# Design review: a nanobody against a Calditrichota DUF493 protein

The target is a DUF493 domain-containing protein from Calditrichota.

Target sequence: MYKPEKIMIRLNNFMPNIEYPLQWKYSIIGRSLERIDKAVREVVDREYTLQFSHISSRGTYQSFILLVEVESEEMRESIFYDLKKHRDILHVL

Starting nanobody (VHH), numbered sequentially along the chain: QVQLVETGGGLVQAGGSLRLSCAASGNIFRILFNGWYRQAPGKQRELVAAITDSGDPQYADSVQGRFTISRDNAKNAVYLQMNSLTPEDTAVYFCNALIELRSGRRRQSVYWGQGTQVTVSS

The two are predicted to dock like this:
Amino acid sequence: MYKPEKIMIRLNNFMPNIEYPLQWKYSIIGRSLERIDKAVREVVDREYTLQFSHISSRGTYQSFILLVEVESEEMRESIFYDLKKHRDILHVL
Amino acid sequence: QVQLVETGGGLVQAGGSLRLSCAASGNIFRILFNGWYRQAPGKQRELVAAITDSGDPQYADSVQGRFTISRDNAKNAVYLQMNSLTPEDTAVYFCNALIELRSGRRRQSVYWGQGTQVTVSS
Repeated sequence: MYKPEKIMIRLNNFMPNIEYPLQWKYSIIGRSLERIDKAVREVVDREYTLQFSHISSRGTYQSFILLVEVESEEMRESIFYDLKKHRDILHVL
Repeated sequence: QVQLVETGGGLVQAGGSLRLSCAASGNIFRILFNGWYRQAPGKQRELVAAITDSGDPQYADSVQGRFTISRDNAKNAVYLQMNSLTPEDTAVYFCNALIELRSGRRRQSVYWGQGTQVTVSS
């Protein structure tokens, strides 16, 4: 059921001209601003900003946009992966 | 340092209104986000209202149409007008903020107030 290489190959074909460094946006969902910010501080060791995006209908979850300057694809993917595995991050894009 | 102080809680009869205030003090450049959270006994904390320095206010479904969040940037204050209160609104209400400081190593920091009790009697 897992086919990540096919999906990644198709997505990569639509992004041929990424030049680093650039400001990158991650969409992050968690239970509170405090937990999200703590998680980001544990993953990112440089300046970043958070921007509020949405509240869930019951108020249990909130989404924020993380903006951070990334210097390479490797850094960009490392941040994503570390956020995705963090216990206080429900979802990251 | 920054401090957030909530005021305006108290006891009110069902159907009544209360206005909560949260004032921030300190070396503040701007407040990027304000949220009102609440926590009732035995329940998880929930965000009920949120507002940004540039965005529209947002509300949880349970308070939509009854609560209004607003801000006064000159006073670094955020308010929660709570109308048509019911006993289910009984909780400790906490003010939260993402604040950009005029100086310091990080551009943004998260702050919480101490909480203010709201009790709605039937």

All structures and binding effects described here are computed, and none has been measured in the laboratory.

## CDR3 residues 106 and 107, near target R41 and E47

Trial 1, R106D in the binder's CDR3, is strongly disfavored by the calculation. In the starting design, R106 rests against target R41, which brings like charges close together. Aspartate could in principle turn that repulsion into attraction, but the variant cannot be placed on the target with confidence. Target D37 and E47 are also nearby, so the patch as a whole may be too acidic for a carboxylate. The starting design remains the incumbent.

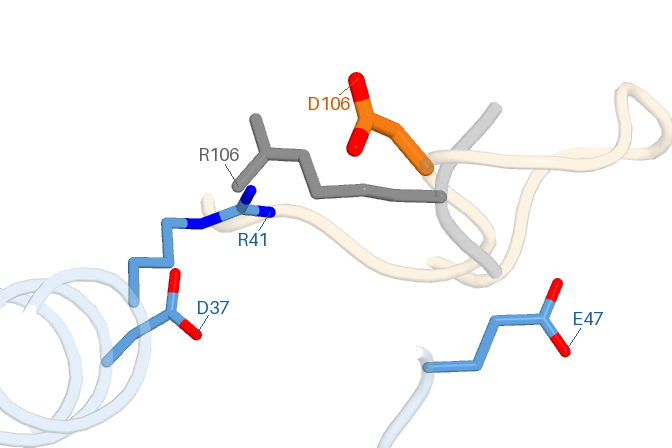
R106D is shown with the old side chain in gray, the new one in orange, and target D37, R41 and E47 in blue. Only one of the repeated predictions is pictured each time, with dashes for its possible hydrogen bonds; the text follows the consensus of the predictions, so the two can differ.

Trial 2 makes R107Y at the next position, and predicted binding is sharply reduced. R107 only grazes target E47, yet with tyrosine there the complex has no reliable arrangement. Opposite charges can attract without close packing, so the arginine may contribute more in this design than its slight contact suggests.

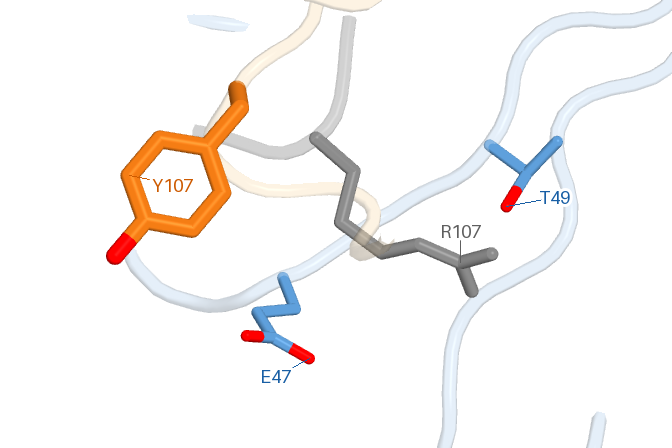
R107Y is shown beside target E47 and T49.

Trial 3, R107T, is also predicted to diminish binding greatly. The light touch on target E47 again gives way to an uncertain complex. Threonine is much smaller than tyrosine, so bulk alone is an unlikely explanation for both results. Each removes a positive charge, but the contacts do not establish that as the cause.

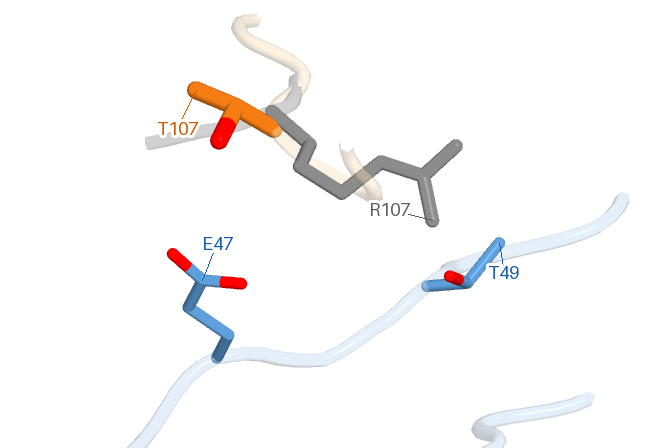
R107T is shown beside target E47 and T49.

## CDR3 against target L33 and L50

In trial 4, the CDR3 substitution L98R reduces predicted binding by a wide margin. L98 lies against target L50, in a hydrophobic patch that also includes target L33 and F64. The arginine variant yields no dependable binding geometry, plausibly because burying a charged group among these side chains is costly.

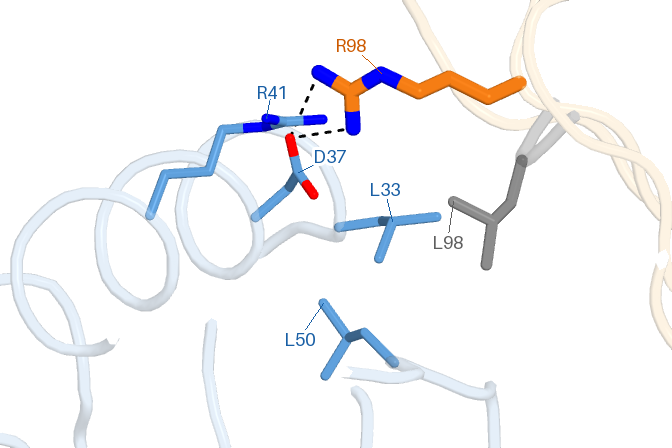
L98R is shown among target L33, D37, R41 and L50.

Trial 5 tests L98I/R107S, and predicted binding is improved. I98 keeps the contact with target L50 and also reaches target L33, while S107 makes no lasting contact in place of the arginine's brush with target E47. Elsewhere, binder R106 no longer holds its charge close to target R41, and binder V110 stops packing against target E34.

A better fit of isoleucine to the hydrophobic patch and relief of charge repulsion are both reasonable explanations, but neither substitution is tested alone, so neither can take the credit. The result does show that a positive charge at 107 is dispensable in this combination. L98I/R107S becomes the incumbent.

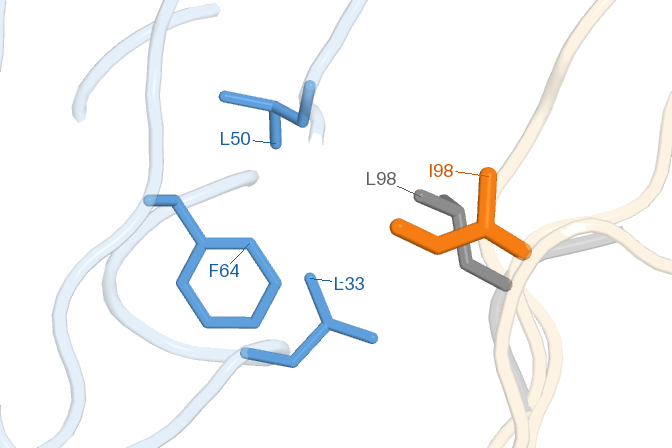
The L98I substitution is shown with target L33, L50 and F64.

The calculation strongly disfavors V110H, the CDR3 substitution of trial 6. V110 sits against L33 and D37 on a target helix, and with histidine in its place no convincing complex emerges. The larger, more polar ring probably fits poorly where a compact aliphatic side chain meets the helix.

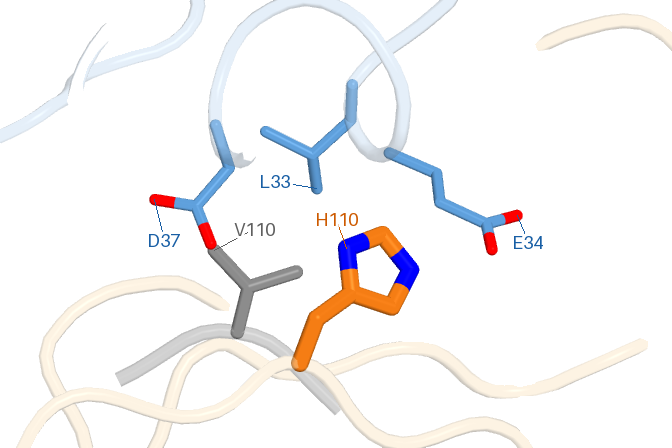
V110H is shown with target L33, E34 and D37.

## CDR2 and CDR1 along target F52 and I55

Trial 7 introduces Y59V in CDR2 and is predicted to diminish binding severely. Y59 makes only marginal contact with target I55, which does little to explain why the valine variant has no well-defined position on the target. The ring may instead support the binder's own structure next to Q58, a binder residue that packs against target F52 and I55 and hydrogen-bonds to the backbone of their strand.

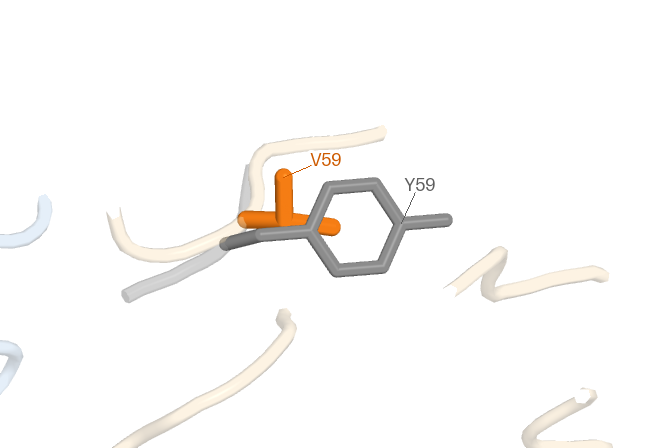
Y59V is shown with no target residue close enough to be drawn.

With F33D in CDR1, trial 8, predicted binding is greatly reduced. Binder F33 packs against target L33, F52 and F64, and the aspartate variant cannot be docked with confidence. The substitution removes a broad nonpolar surface and offers a charge to side chains that cannot compensate for its lost hydration, which is the likely source of the penalty.

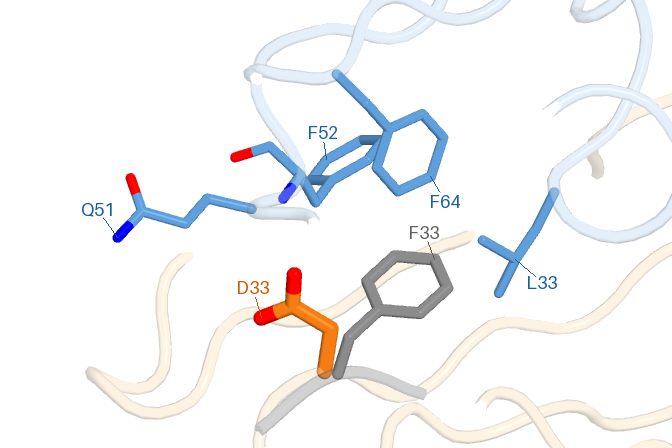
F33D is laid onto the earlier design's pose, with target L33, Q51, F52 and F64 drawn.

## CDR3 along target E47 to L50, and the CDR2 rim

Trial 9, R106Y, leaves predicted binding essentially unchanged. In the incumbent, R106 just reaches target E47. Tyrosine lies against target E47, Y48 and T49 and forms hydrogen bonds to target Q23 and the backbone of target E69, while binder R105 gains a contact with Q23.

The added contacts bring no net advantage, perhaps because they are offset by the cost of stripping water from polar groups. Together with trial 1, this suggests that position 106 accepts a large neutral residue more readily than an acidic one, although the two trials start from different designs. The incumbent keeps R106.

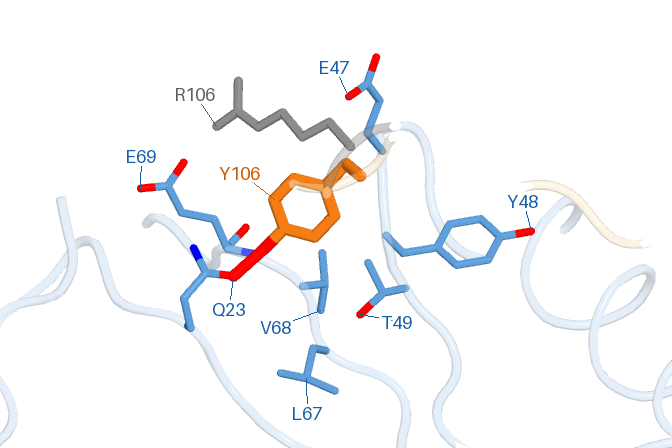
R106Y is shown with target residues including Q23, E47, Y48, T49 and E69.

Y59F, in trial 10, is neither favored nor disfavored by the calculation. Phenylalanine skims target I55 just as tyrosine does. Set beside Y59V, this implies that the aromatic ring matters and the hydroxyl contributes little. Y59 is retained.

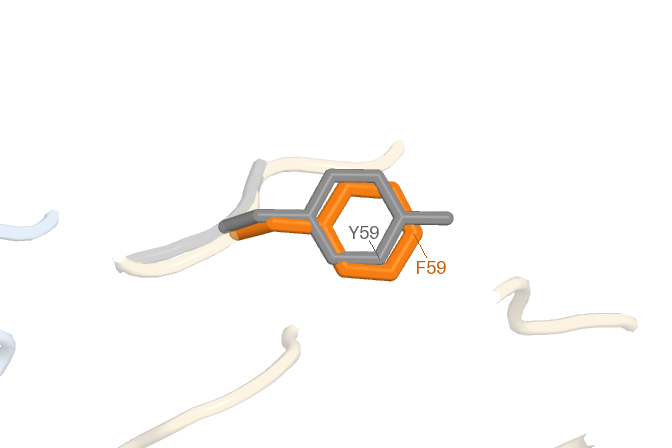
Y59F is shown without target residues, as none lies near enough.

Trial 11 makes Q108K in CDR3, and predicted binding is much reduced. Q108 packs against target T49 and hydrogen-bonds to the backbone of target L50, whereas the lysine variant gives no trustworthy complex. A strand backbone calls for a precisely placed partner, and a long, flexible side chain with a charged tip may be a poor substitute for the neutral amide.

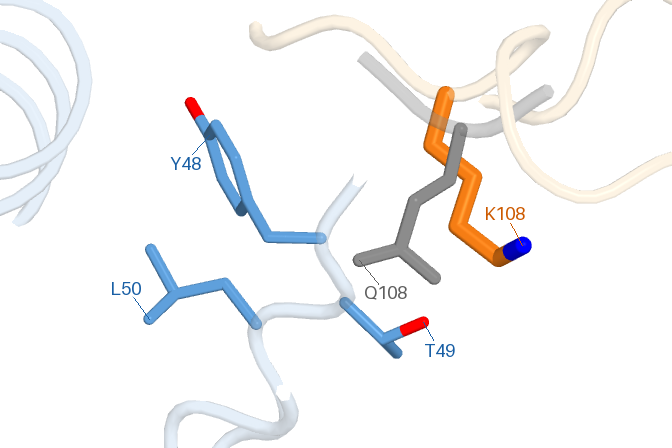
Q108K is shown alongside target Y48, T49 and L50.

Trial 12 makes Q108T, which is predicted to boost binding. T108 preserves the packing against target T49 and the hydrogen bond to the backbone of target L50, and its main chain now hydrogen-bonds to that of target Y48. Elsewhere, binder Q58 gains a hydrogen bond to target H54, and binder R106 comes to rest against target Q23.

Threonine is short, neutral and inclined toward extended backbone conformations, so it may help CDR3 line up along the target strand while still supplying a polar group. Q108T joins L98I/R107S in the incumbent.

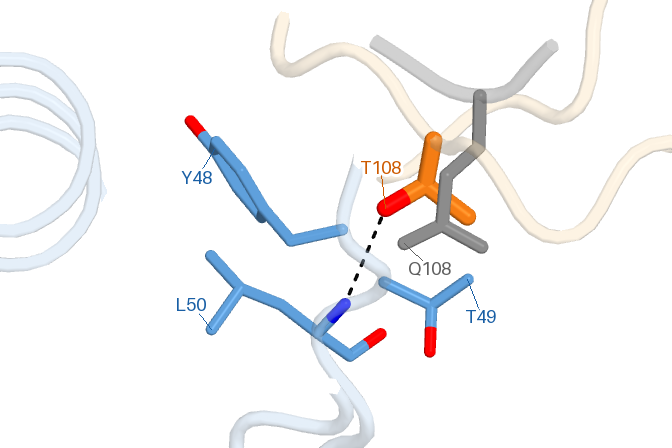
Q108T is shown alongside target Y48, T49 and L50.

## The base of CDR3 near target L33, and CDR2 position 59

N96F, at the base of CDR3, is heavily disfavored by the calculation in trial 13. N96 is only just in contact with target L33. A phenylalanine might seem a natural partner for that leucine, but the variant settles into no credible binding mode. There may be too little room for a ring, either at the interface or within the binder.

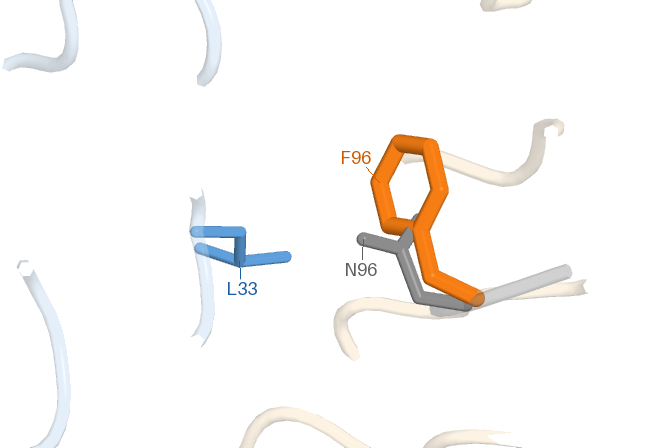
N96F is overlaid on the earlier design's pose, next to target L33.

Trial 14 combines a CDR2 and a CDR3 substitution, Y59W/A97G, and predicted binding is markedly reduced. W59 keeps the same faint contact with target I55. G97 loses the alanine's slight touch on target L33, and binder R106 parts from target Q23.

These small contact changes do not readily account for so large an effect. Tryptophan could crowd its neighbors and glycine could loosen the base of the loop, but the trial cannot separate the two.

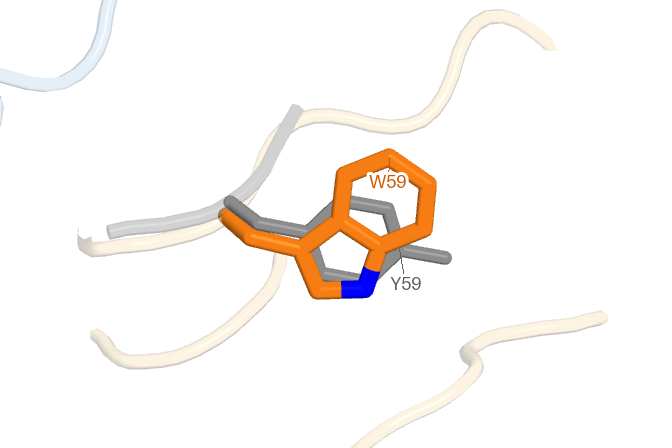
The Y59W substitution is shown with no target residue in drawing range.

Trial 15, A97E, is predicted to diminish binding, though less severely than the preceding pair. Like alanine, E97 hardly meets target L33, and the differences appear elsewhere. Binder F33 picks up packing against target F64, a contact the incumbent no longer has. In CDR3, R105 loses a salt bridge to target E47, S107 loses its packing against that same residue, and R106 loses its contact with target Q23. The pattern suggests that a larger, charged residue at the loop's base disturbs the segment farther along.

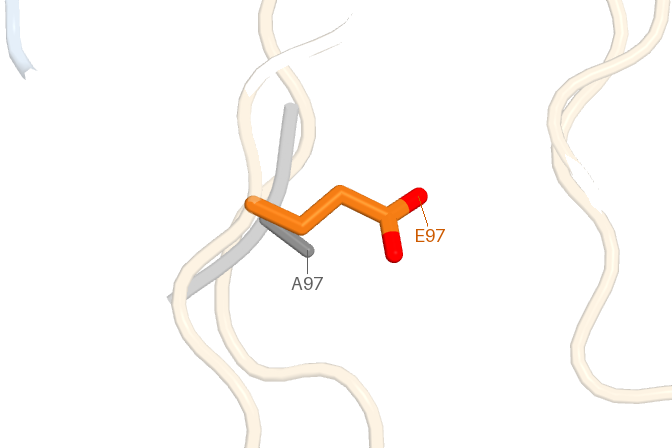
A97E is shown on its own, with no target residue close enough to include.

Trial 16 tests Y59F on the incumbent that now carries T108, and predicted binding is about the same. Either ring makes only glancing contact with target I55. The hydroxyl thus appears dispensable in both backgrounds, but removing it brings no clear benefit, so Y59 stays.

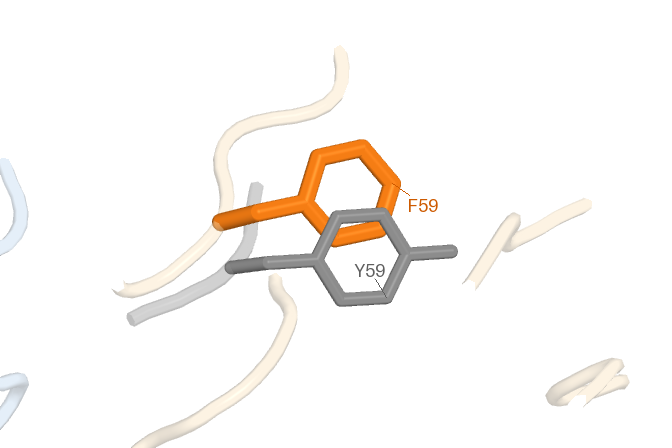
Y59F is shown with no target residue near enough to appear.

In trial 17, N96T is favored by the calculation. T96 touches target L33 as lightly as asparagine does, but binder framework residue Y37 now packs against that leucine. The benefit may therefore be indirect: a small, β-branched residue could steady the base of CDR3 and let its neighbors settle against the target, where phenylalanine may crowd them. N96T is carried forward.

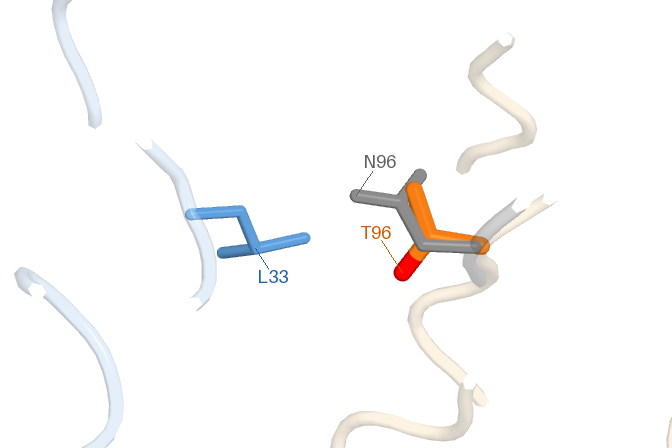
N96T is shown next to target L33.

## The complete interface

The best design overall is N96T/I98-containing and combines the three accepted trials, giving N96T/L98I/R107S/Q108T. Its predicted binding is greatly improved over the starting design, and its interface is modelled with confidence.

Final sequence: QVQLVETGGGLVQAGGSLRLSCAASGNIFRILFNGWYRQAPGKQRELVAAITDSGDPQYADSVQGRFTISRDNAKNAVYLQMNSLTPEDTAVYFCTAIIELRSGRRSTSVYWGQGTQVTVSS

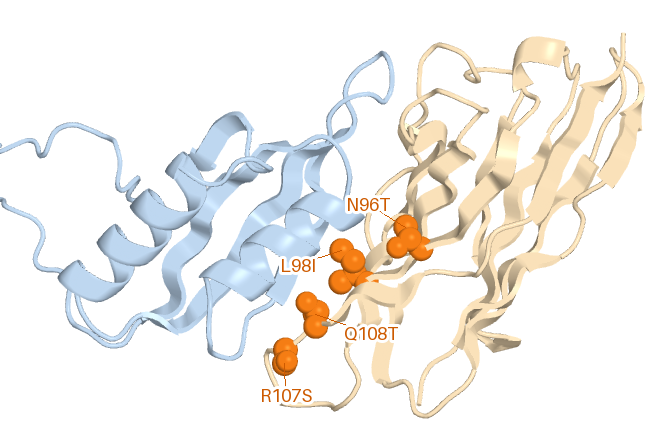
The whole final complex is shown with the target in pale blue, the binder in pale orange, and the side chains that differ from the start as orange spheres.

The predictions favor a binder that covers target L33, L50, F52 and F64 with nonpolar side chains. In the final model, binder F33 supplies an aromatic ring against target L33 and F52, I98 fits against target L33, L50 and F64, and V110 meets the helix at target L33 and D37. Aspartate at 33, arginine at 98 and histidine at 110 are all strongly disfavored. Isoleucine at 98 is supported only in combination with S107.

The framework and CDR2 supply much of the surrounding interface. Binder Y37 and W112 pack against target L33, Q44 hydrogen-bonds to target R31, and R45 forms a salt bridge with target E34. Binder L47, A50, T52 and Q58 gather around target F52, while Q58, D61 and L47 hydrogen-bond to the target backbone between S53 and G59. None of these binder positions is varied, so the case for keeping them rests on their modelled contacts alone.

Along the target's Y48 to L50 segment, the calculation favors a short, neutral hydrogen-bonding residue at binder position 108, with threonine ahead of glutamine and lysine far behind. Position 106 tolerates arginine or tyrosine, whereas aspartate is disfavored despite the nearby target R41. At 107, serine is accepted alongside I98, but tyrosine and threonine fare poorly in the starting design.

Binder positions that scarcely reach the target also need care. The predictions favor threonine at 96, alanine at 97, and tyrosine or phenylalanine at 59. They argue against a bulky ring at 96, an acidic side chain at 97, and loss of the aromatic ring at 59.